The target is the DUF3888 domain-containing protein of Cohnella xylanilytica.

Target sequence: MNLDNFALKGLPYSSNADTVSDTEKRGRGHEAVVNPALSLFISMALISPFSLSGNAERTCERPLQAEDSRELQVHDMLMLFLSPAIDKAVEQYYLQNLKYKPLVYPYEIRIVHVERINGFRGFMFSVTLEVSPVVGPHLSVGKDLITFYVSVGPKLQLIRYRHLEDHKLPPNYEHLLRRKG

Starting binder sequence: SKEVEDFFYKAFGIFDLQKKIVKDLIAKASGKDREKLETIYEDIKRQKPNAQEALSLIKEGKVSDEYIEKVLKDITYLVEKYTAQIIDYIESQ

Predicted starting complex, target first:
Amino acid sequence: MNLDNFALKGLPYSSNADTVSDTEKRGRGHEAVVNPALSLFISMALISPFSLSGNAERTCERPLQAEDSRELQVHDMLMLFLSPAIDKAVEQYYLQNLKYKPLVYPYEIRIVHVERINGFRGFMFSVTLEVSPVVGPHLSVGKDLITFYVSVGPKLQLIRYRHLEDHKLPPNYEHLLRRKG
Amino acid sequence: SKEVEDFFYKAFGIFDLQKKIVKDLIAKASGKDREKLETIYEDIKRQKPNAQEALSLIKEGKVSDEYIEKVLKDITYLVEKYTAQIIDYIESQ
């Protein structure tokens, strides 16, 4: 994520626009791109994990479970990079029975197993992840294991998908199921 | 609490803004670009009703603090994801 794109204070539009005011076509192209993006930057800053996250912790009776750490940061970054492949695998399985793909949130993915599979200092890995896909207002539809091979050339290969648990939707959400017939 | 409700109302506004921007982009796009934008639009369109339902459950007081924390995290992630998707699209043009 480019922090300059999300820095709301001190950047009225674009630093290039400040230096080249007579370039109408370039300035308007930047202005068109910046105007919608700038609106989102401002909105994003209003909602980012800040005092509200602290308030949620204060209203929760649970003790603080974890502080931020390099291990947590690396885990979350890895889940972000794997997210498109995880979403695709989950979609492929669940669209058999659901009208819309369920969501998998990166912070709810568990790494169950990681193994280097081609010898000492080889760069081929097997990664098994446990996911809890949800629909609607965080309604679980199941618990699944997904195994990928990770290799050089940023190659990510789905090896196995196992549906471990099926979680029935409440009656008022059965409209999310595909009709049979 | 008032802080949680304020969070939801801000999130509703952000989802509405994201939908408007994507809808305007769809009007100018074609082919695979249009299909990608339409997928993003439909995803965002579903999120406000889901968030409204979650807020309703929270206001009724029949949900755990753990549920509230999860929903707040869910919404934060979705806002960031859709914003990133929109920005990536705009910058790719």

All structures and binding outcomes here are computed predictions, not measurements.

## Variant 1

Problem: Is a binder with Phe7 to Val and Glu91 to Leu predicted to lose affinity relative to the template, the best design so far?

Solution: Yes, predicted affinity falls sharply, and no reliable pose emerges. In the template, Phe7 in helix 1 rests against target Ile47 and Leu52, while Glu91 in helix 3 has no lasting partner. Valine may be too short to replace the ring, but the mutations are not tested separately.

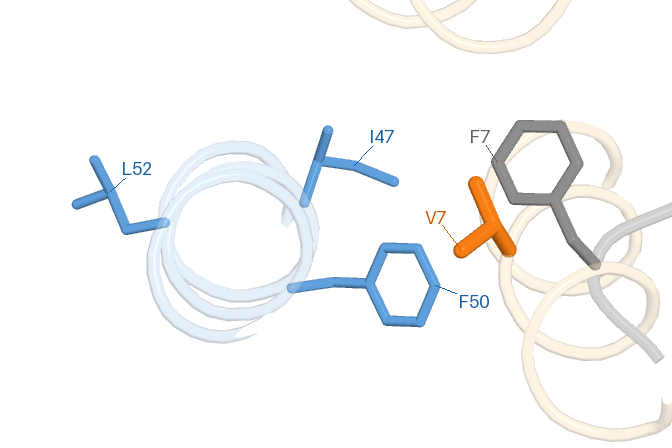
Phe7 to Val beside target Ile47, Phe50 and Leu52, with the old side chain gray, the new one orange and target residues blue. These views use one predicted model apiece and draw its polar contacts as dashes; the text follows the consensus of the predictions, so the two can differ.

## Variant 2

Problem: Predict the consequence of Glu53 to Phe, Thr76 to Tyr and Ile90 to Val for target engagement.

Solution: Probably much weaker engagement, with no dependable pose. Glu53 in helix 2 touches target Pro137 and hydrogen-bonds to Tyr173, a bond phenylalanine cannot make. In helix 3, tyrosine adds bulk where Thr76 grazes target Ile47 and Pro49, and valine trims the side chain lying on Pro36. Any of these could contribute.

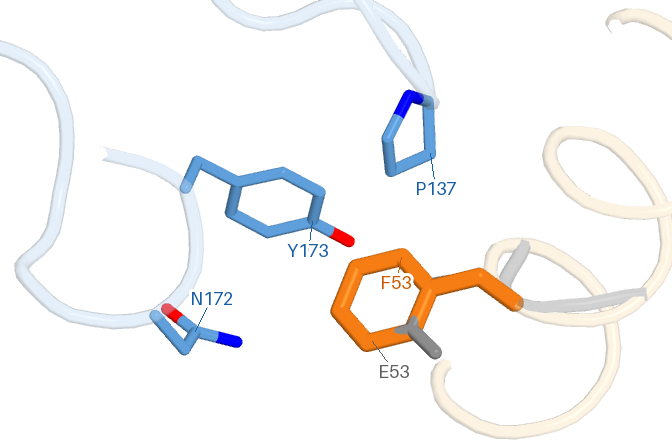
Glu53 to Phe, overlaid on the earlier pose, with target Pro137, Asn172 and Tyr173.

## Variant 3

Problem: If Asn50 to Leu and Glu66 to Ala were the only differences from the template, would predicted binding remain the same?

Solution: No, it would drop steeply, leaving the pose uncertain. Asn50 in helix 2 sits against target Gly136, and Glu66 in helix 3 forms a salt bridge with target Arg62. Leucine removes a polar amide and alanine removes the bridging charge, so either may matter.

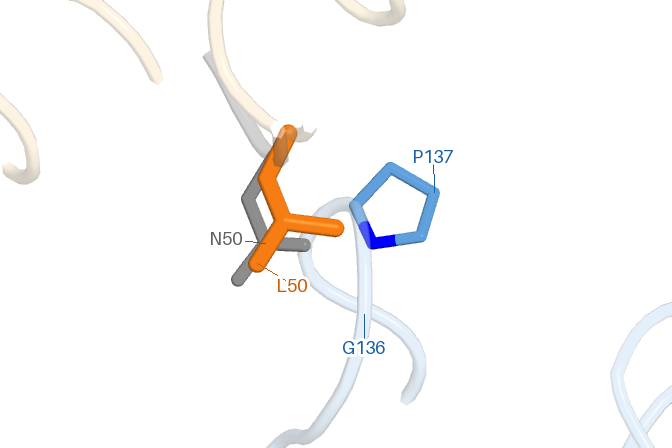
Asn50 to Leu near target Gly136 and Pro137.

## Variant 4

Problem: Would Lys73 to Ile disrupt binding to the target?

Solution: No, it enhances predicted binding, and this variant becomes the template. Lys73 in helix 3 lies against target Tyr107; isoleucine keeps that contact and adds Phe50 and Leu64. A branched hydrocarbon plausibly suits these hydrophobic neighbors better than a charged chain. As the pose shifts, binder Phe7, Lys70 and Leu72 gain target Ser48, Tyr107 and Pro49, respectively, while Val79 leaves Ile47.

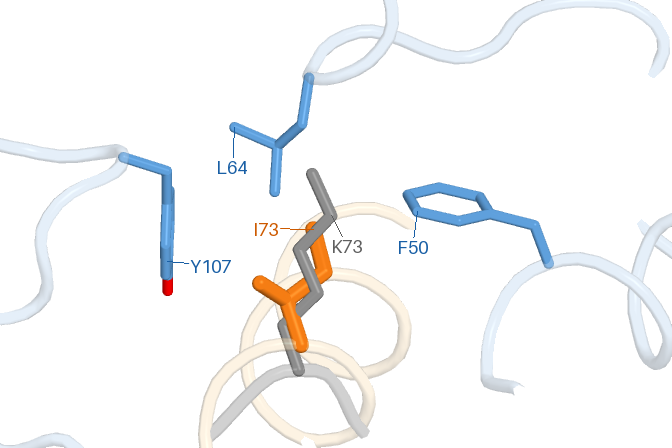
Lys73 to Ile among target Phe50, Leu64 and Tyr107.

## Variant 5

Problem: Does the variant with Lys10 to Gln, Lys36 to Ile and Thr83 to Gln lose affinity?

Solution: No, it gains predicted affinity, and all three mutations enter the template. Position 10 in helix 1 goes from brushing target Leu46 to brushing Ile47. Position 36 in helix 2 has no steady partner either way. Position 83 in helix 3 trades packing on target Leu40 and Met44 for a light touch on Phe41. These contacts do not explain the gain.

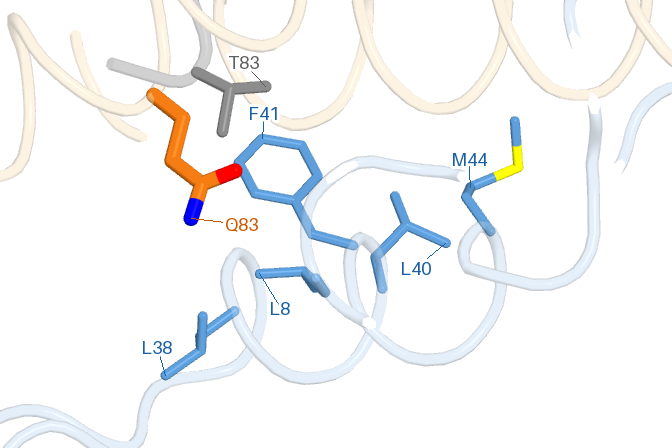
Thr83 to Gln with target Leu40, Phe41 and Met44.

## Variant 6

Problem: Predict how Glu3 to Asp and Asn50 to Met affect target engagement.

Solution: Probably weaker engagement. Shortening position 3 in helix 1 removes a faint contact with target Leu3. Met50 still meets target Gly136, but the pose moves, and binder Ile73 and Asp74 lose their packing on Phe50 and Tyr107, respectively. The cost may therefore arise away from the mutated sites.

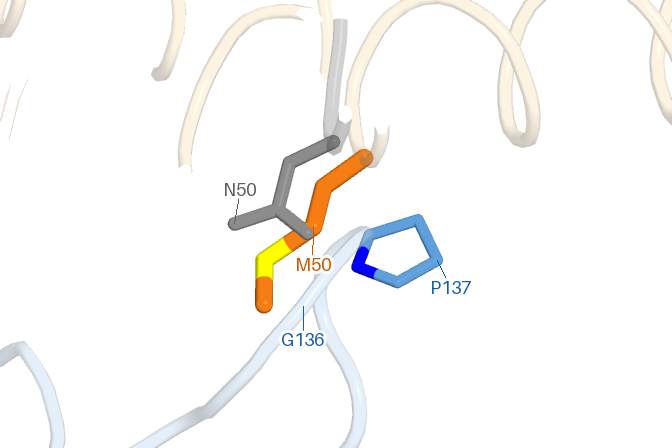
Asn50 to Met near target Gly136 and Pro137.

## Variant 7

Problem: With Arg46 to His, Ala54 to Arg and Asp65 to Asn, would binding remain the same?

Solution: No, it is predicted to decrease greatly. In helix 2, His46 keeps target Tyr100, and Arg54 packs against Pro137 and His138, where alanine only skimmed Pro137. Position 65 in helix 3 stays unengaged. Although binder Asp43 gains a salt bridge to target Lys101, Tyr67 and Lys70 lose their hydrogen bonds to Pro137 and Tyr107, and Lys70 leaves His138. The bulky arginine may be displacing helix 3.

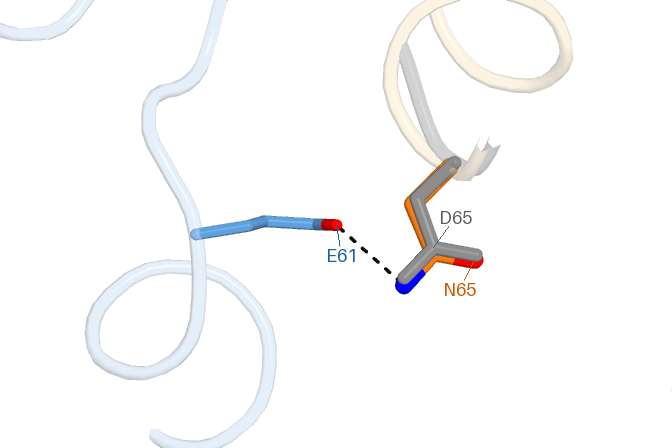
Asp65 to Asn near target Glu61, with the old binder overlaid on the new pose.

## Variant 8

Problem: Would Phe7 to Tyr and Glu66 to Gln disrupt binding?

Solution: No, predicted binding looks undisturbed, and the template is kept. Tyr7 gives up phenylalanine's packing on target Ile47. Gln66 hydrogen-bonds to the backbone of target Arg62, which glutamate only grazes in this template. Both changes may be mild, or they may offset each other.

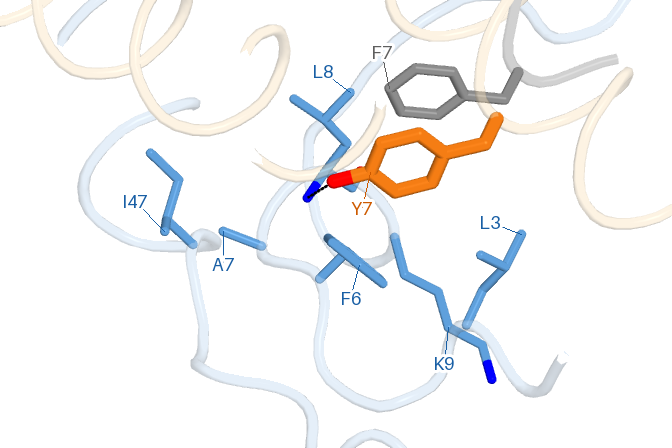
Phe7 to Tyr with target Leu3, Phe6, Leu8 and Ile47.

## Variant 9

Problem: Does the variant with Tyr67 to Met and Asp74 to Leu lose affinity?

Solution: Yes, much of the predicted affinity is lost. In helix 3, Tyr67 hydrogen-bonds to the backbone of target Pro137, and Asp74 to Tyr107 and His138. Met67 instead packs against target His138, and Leu74 against Leu103, Tyr105 and His138. Hydrophobic contact apparently cannot replace these polar links, though each mutation's share is unknown.

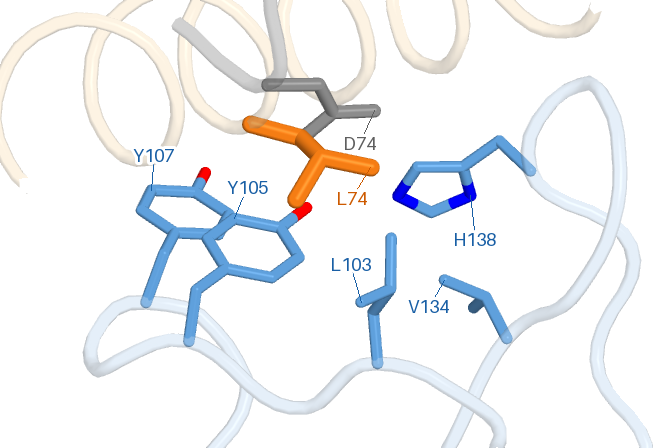
Asp74 to Leu with target Leu103, Tyr105, Tyr107 and His138.

## Variant 10

Problem: Predict the consequence of Glu3 to Thr and Tyr67 to Leu for engagement.

Solution: Probably weaker engagement. Position 3 swaps a glancing contact with target Leu3 for one with Ser53. Leu67, like methionine, settles against target His138 without the hydrogen bond to Pro137. Both replacements lack tyrosine's hydroxyl, which suggests that it matters, although neither is tested alone.

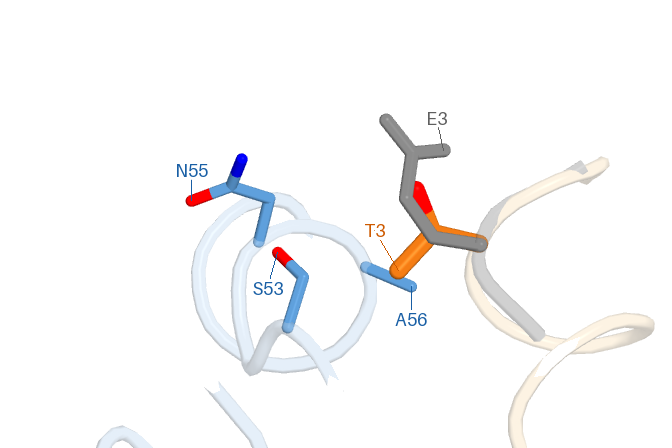
Glu3 to Thr near target Ser53, Asn55 and Ala56, with the old binder overlaid on the new pose.

## Variant 11

Problem: If Leu57 to Gln, Tyr77 to His and Ile90 to Val were the only changes, would binding remain the same?

Solution: No, predicted binding would fall sharply, with no trustworthy pose. In the template, Leu57 in helix 2 just reaches target Pro137, and Ile90 no longer has a steady partner. Tyr77 in helix 3 rests on target Tyr105 and Pro106, so the smaller, more polar histidine is a plausible cause.

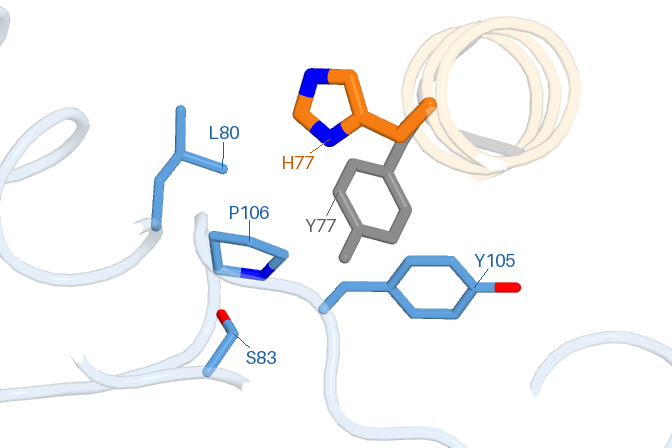
Tyr77 to His, overlaid on the earlier pose, with target Tyr105 and Pro106.

## Variant 12

Problem: Would Asn50 to Asp, Leu72 to Tyr and Glu91 to Arg disrupt binding?

Solution: Yes, predicted binding is severely disrupted, and the pose is unresolved. Aspartate puts a charge where Asn50 meets target Gly136. Tyrosine may crowd target Met1 and Pro49, against which Leu72 in helix 3 fits. Glu91 has no regular contact to lose, but the effects cannot be separated.

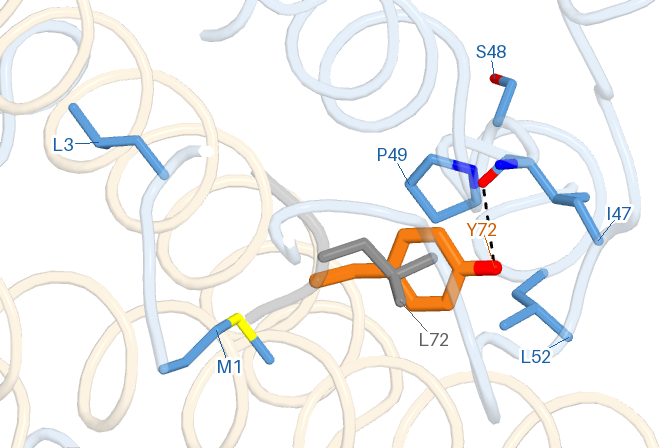
Leu72 to Tyr with target Met1, Leu3, Ile47 and Pro49.

## Variant 13

Problem: Does the variant with Phe7 to Tyr and Tyr77 to Lys lose affinity?

Solution: Yes, the predicted loss is large, and no convincing pose remains. Tyr7 again replaces the ring touching target Ile47, but it is tolerated in variant 8. That points toward Lys77, whose flexible, charged chain is probably a poor substitute for a ring against target Tyr105 and Pro106.

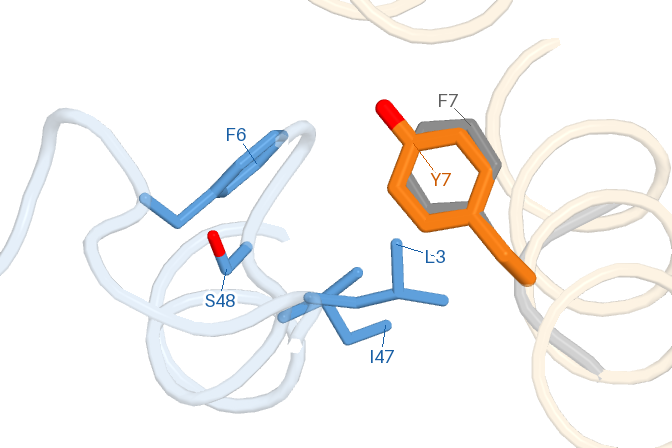
Phe7 to Tyr, overlaid on the earlier pose, with target Leu3, Phe6, Ile47 and Ser48.

## Variant 14

Problem: Predict what Leu72 to Ser and Lys81 to Ile do to engagement.

Solution: Probably far weaker engagement, in a different pose. Ser72 meets target Phe50 instead of Met1 and Pro49. Further along helix 3, Ile81 contacts target Tyr100, Val135 and Gly136, whereas lysine only brushes Leu103. Removing one hydrophobic side chain and adding another elsewhere may encourage a poorer placement.

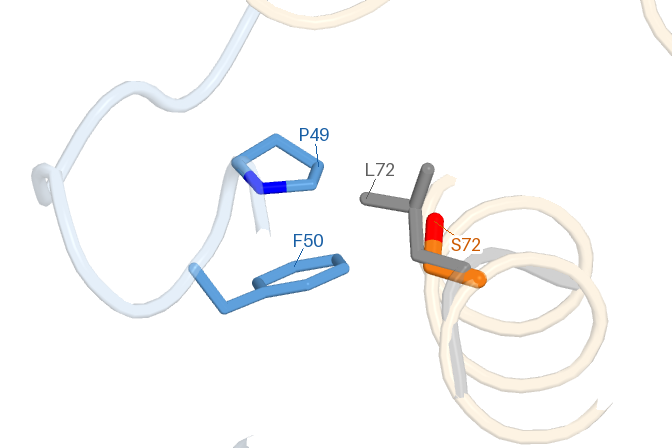
Leu72 to Ser near target Pro49 and Phe50, with the old binder overlaid on the new pose.

## Variant 15

Problem: With Gln10 to Lys, Glu69 to Lys and Gln83 to Gly, would binding remain the same?

Solution: Yes, predicted binding stays about the same, so the template stands. Lys10 grazes target Leu46 instead of Ile47, and Gly83 grazes Leu40 and Met44 instead of Phe41. In helix 3, Lys69 loosens glutamate's contact with target Leu64 and lightly touches Glu57. These positions seem forgiving, though new packing elsewhere, such as binder Ile73 on target Pro49, may compensate.

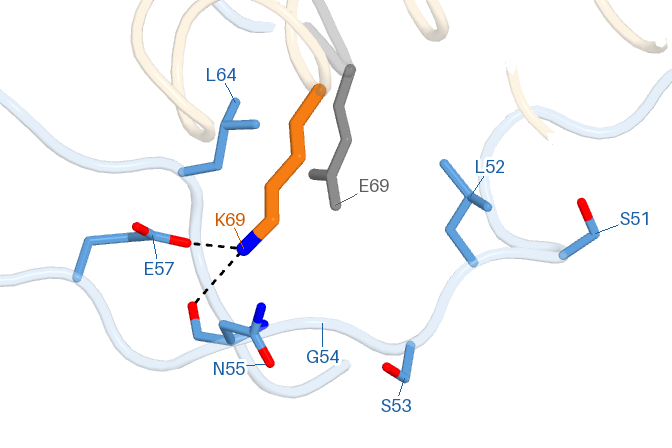
Glu69 to Lys near target Glu57 and Leu64.

## Variant 16

Problem: Would Asn50 to Gln disrupt binding?

Solution: Yes, this mutation alone greatly weakens predicted binding. Glutamine keeps the amide and the contact with target Gly136, but the pose shifts and binder Ile73 loses target Phe50, as it does with Met50. Every variant replacing Asn50 fares worse, suggesting that asparagine's particular combination of length and neutral polarity suits this spot.

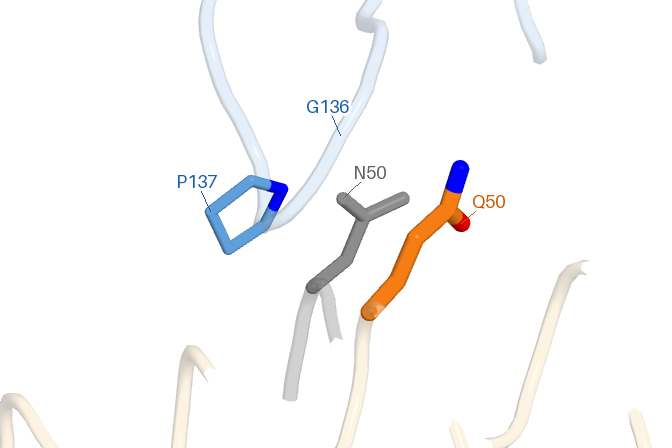
Asn50 to Gln near target Gly136 and Pro137.

## Variant 17

Problem: Does the variant with Asp6 to Glu and Ala51 to Lys lose affinity?

Solution: No, it gains predicted affinity and becomes the template. Position 6 in helix 1 has no steady contact before or after. In helix 2, Lys51 just reaches target Tyr105 and Gly136, which alanine does not, and binder Leu78 regains target Leu103 as the pose adjusts. Closer seating on these loops may help, but neither mutation can be credited alone.

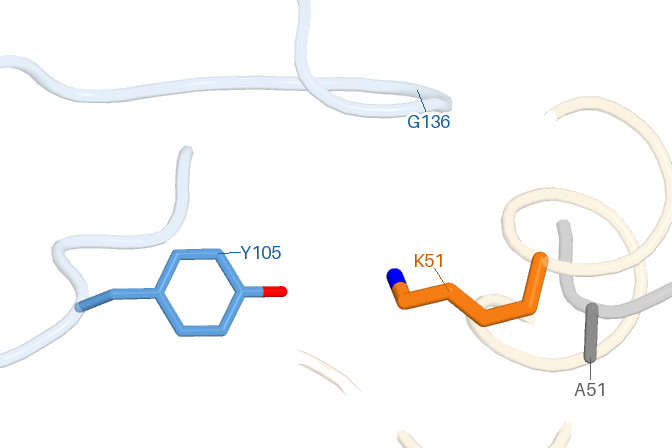
Ala51 to Lys near target Tyr105 and Gly136.

## What the predictions favor

Variant 17 is the overall best, with a confidently modelled interface and predicted binding far above that of the start. It carries Asp6 to Glu, Lys10 to Gln, Lys36 to Ile, Ala51 to Lys, Lys73 to Ile and Thr83 to Gln.

Final binder sequence: SKEVEEFFYQAFGIFDLQKKIVKDLIAKASGKDREILETIYEDIKRQKPNKQEALSLIKEGKVSDEYIEKVLIDITYLVEKYQAQIIDYIESQ

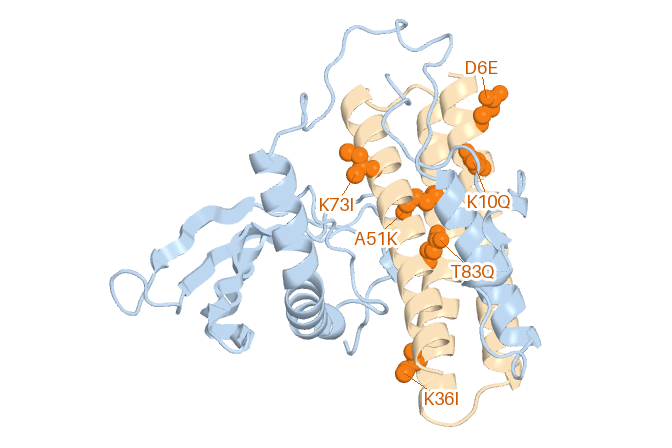
The final complex, with the target pale blue, the binder pale orange and side chains differing from the start as orange spheres.

The predictions favor a binder whose helix 3 offers hydrophobic side chains to the target's Tyr105 to Tyr107 loop: isoleucine at 73, the only gain traced to a single mutation, an aromatic ring at 77, and Leu78. Beside these, they favor polar anchors, with Asp74 hydrogen-bonding to target Tyr107 and His138, Tyr67 to the Pro137 backbone, and Lys70 pairing with Glu108. In helix 2, they favor asparagine at 50 against target Gly136.

In the final model, binder Phe7 and Leu72 also cover target Phe6, and the end of helix 3 lies on Leu40, Phe41 and Met44. Positions 10, 69 and 83 appear more permissive.

The predictions argue against replacing Asn50, even conservatively. On the less direct evidence of combined mutations, they also disfavor trading the hydrogen bonds at 67 and 74 for hydrophobic packing, putting histidine or lysine at 77, adding bulk at 54, and replacing Leu72 with serine or tyrosine.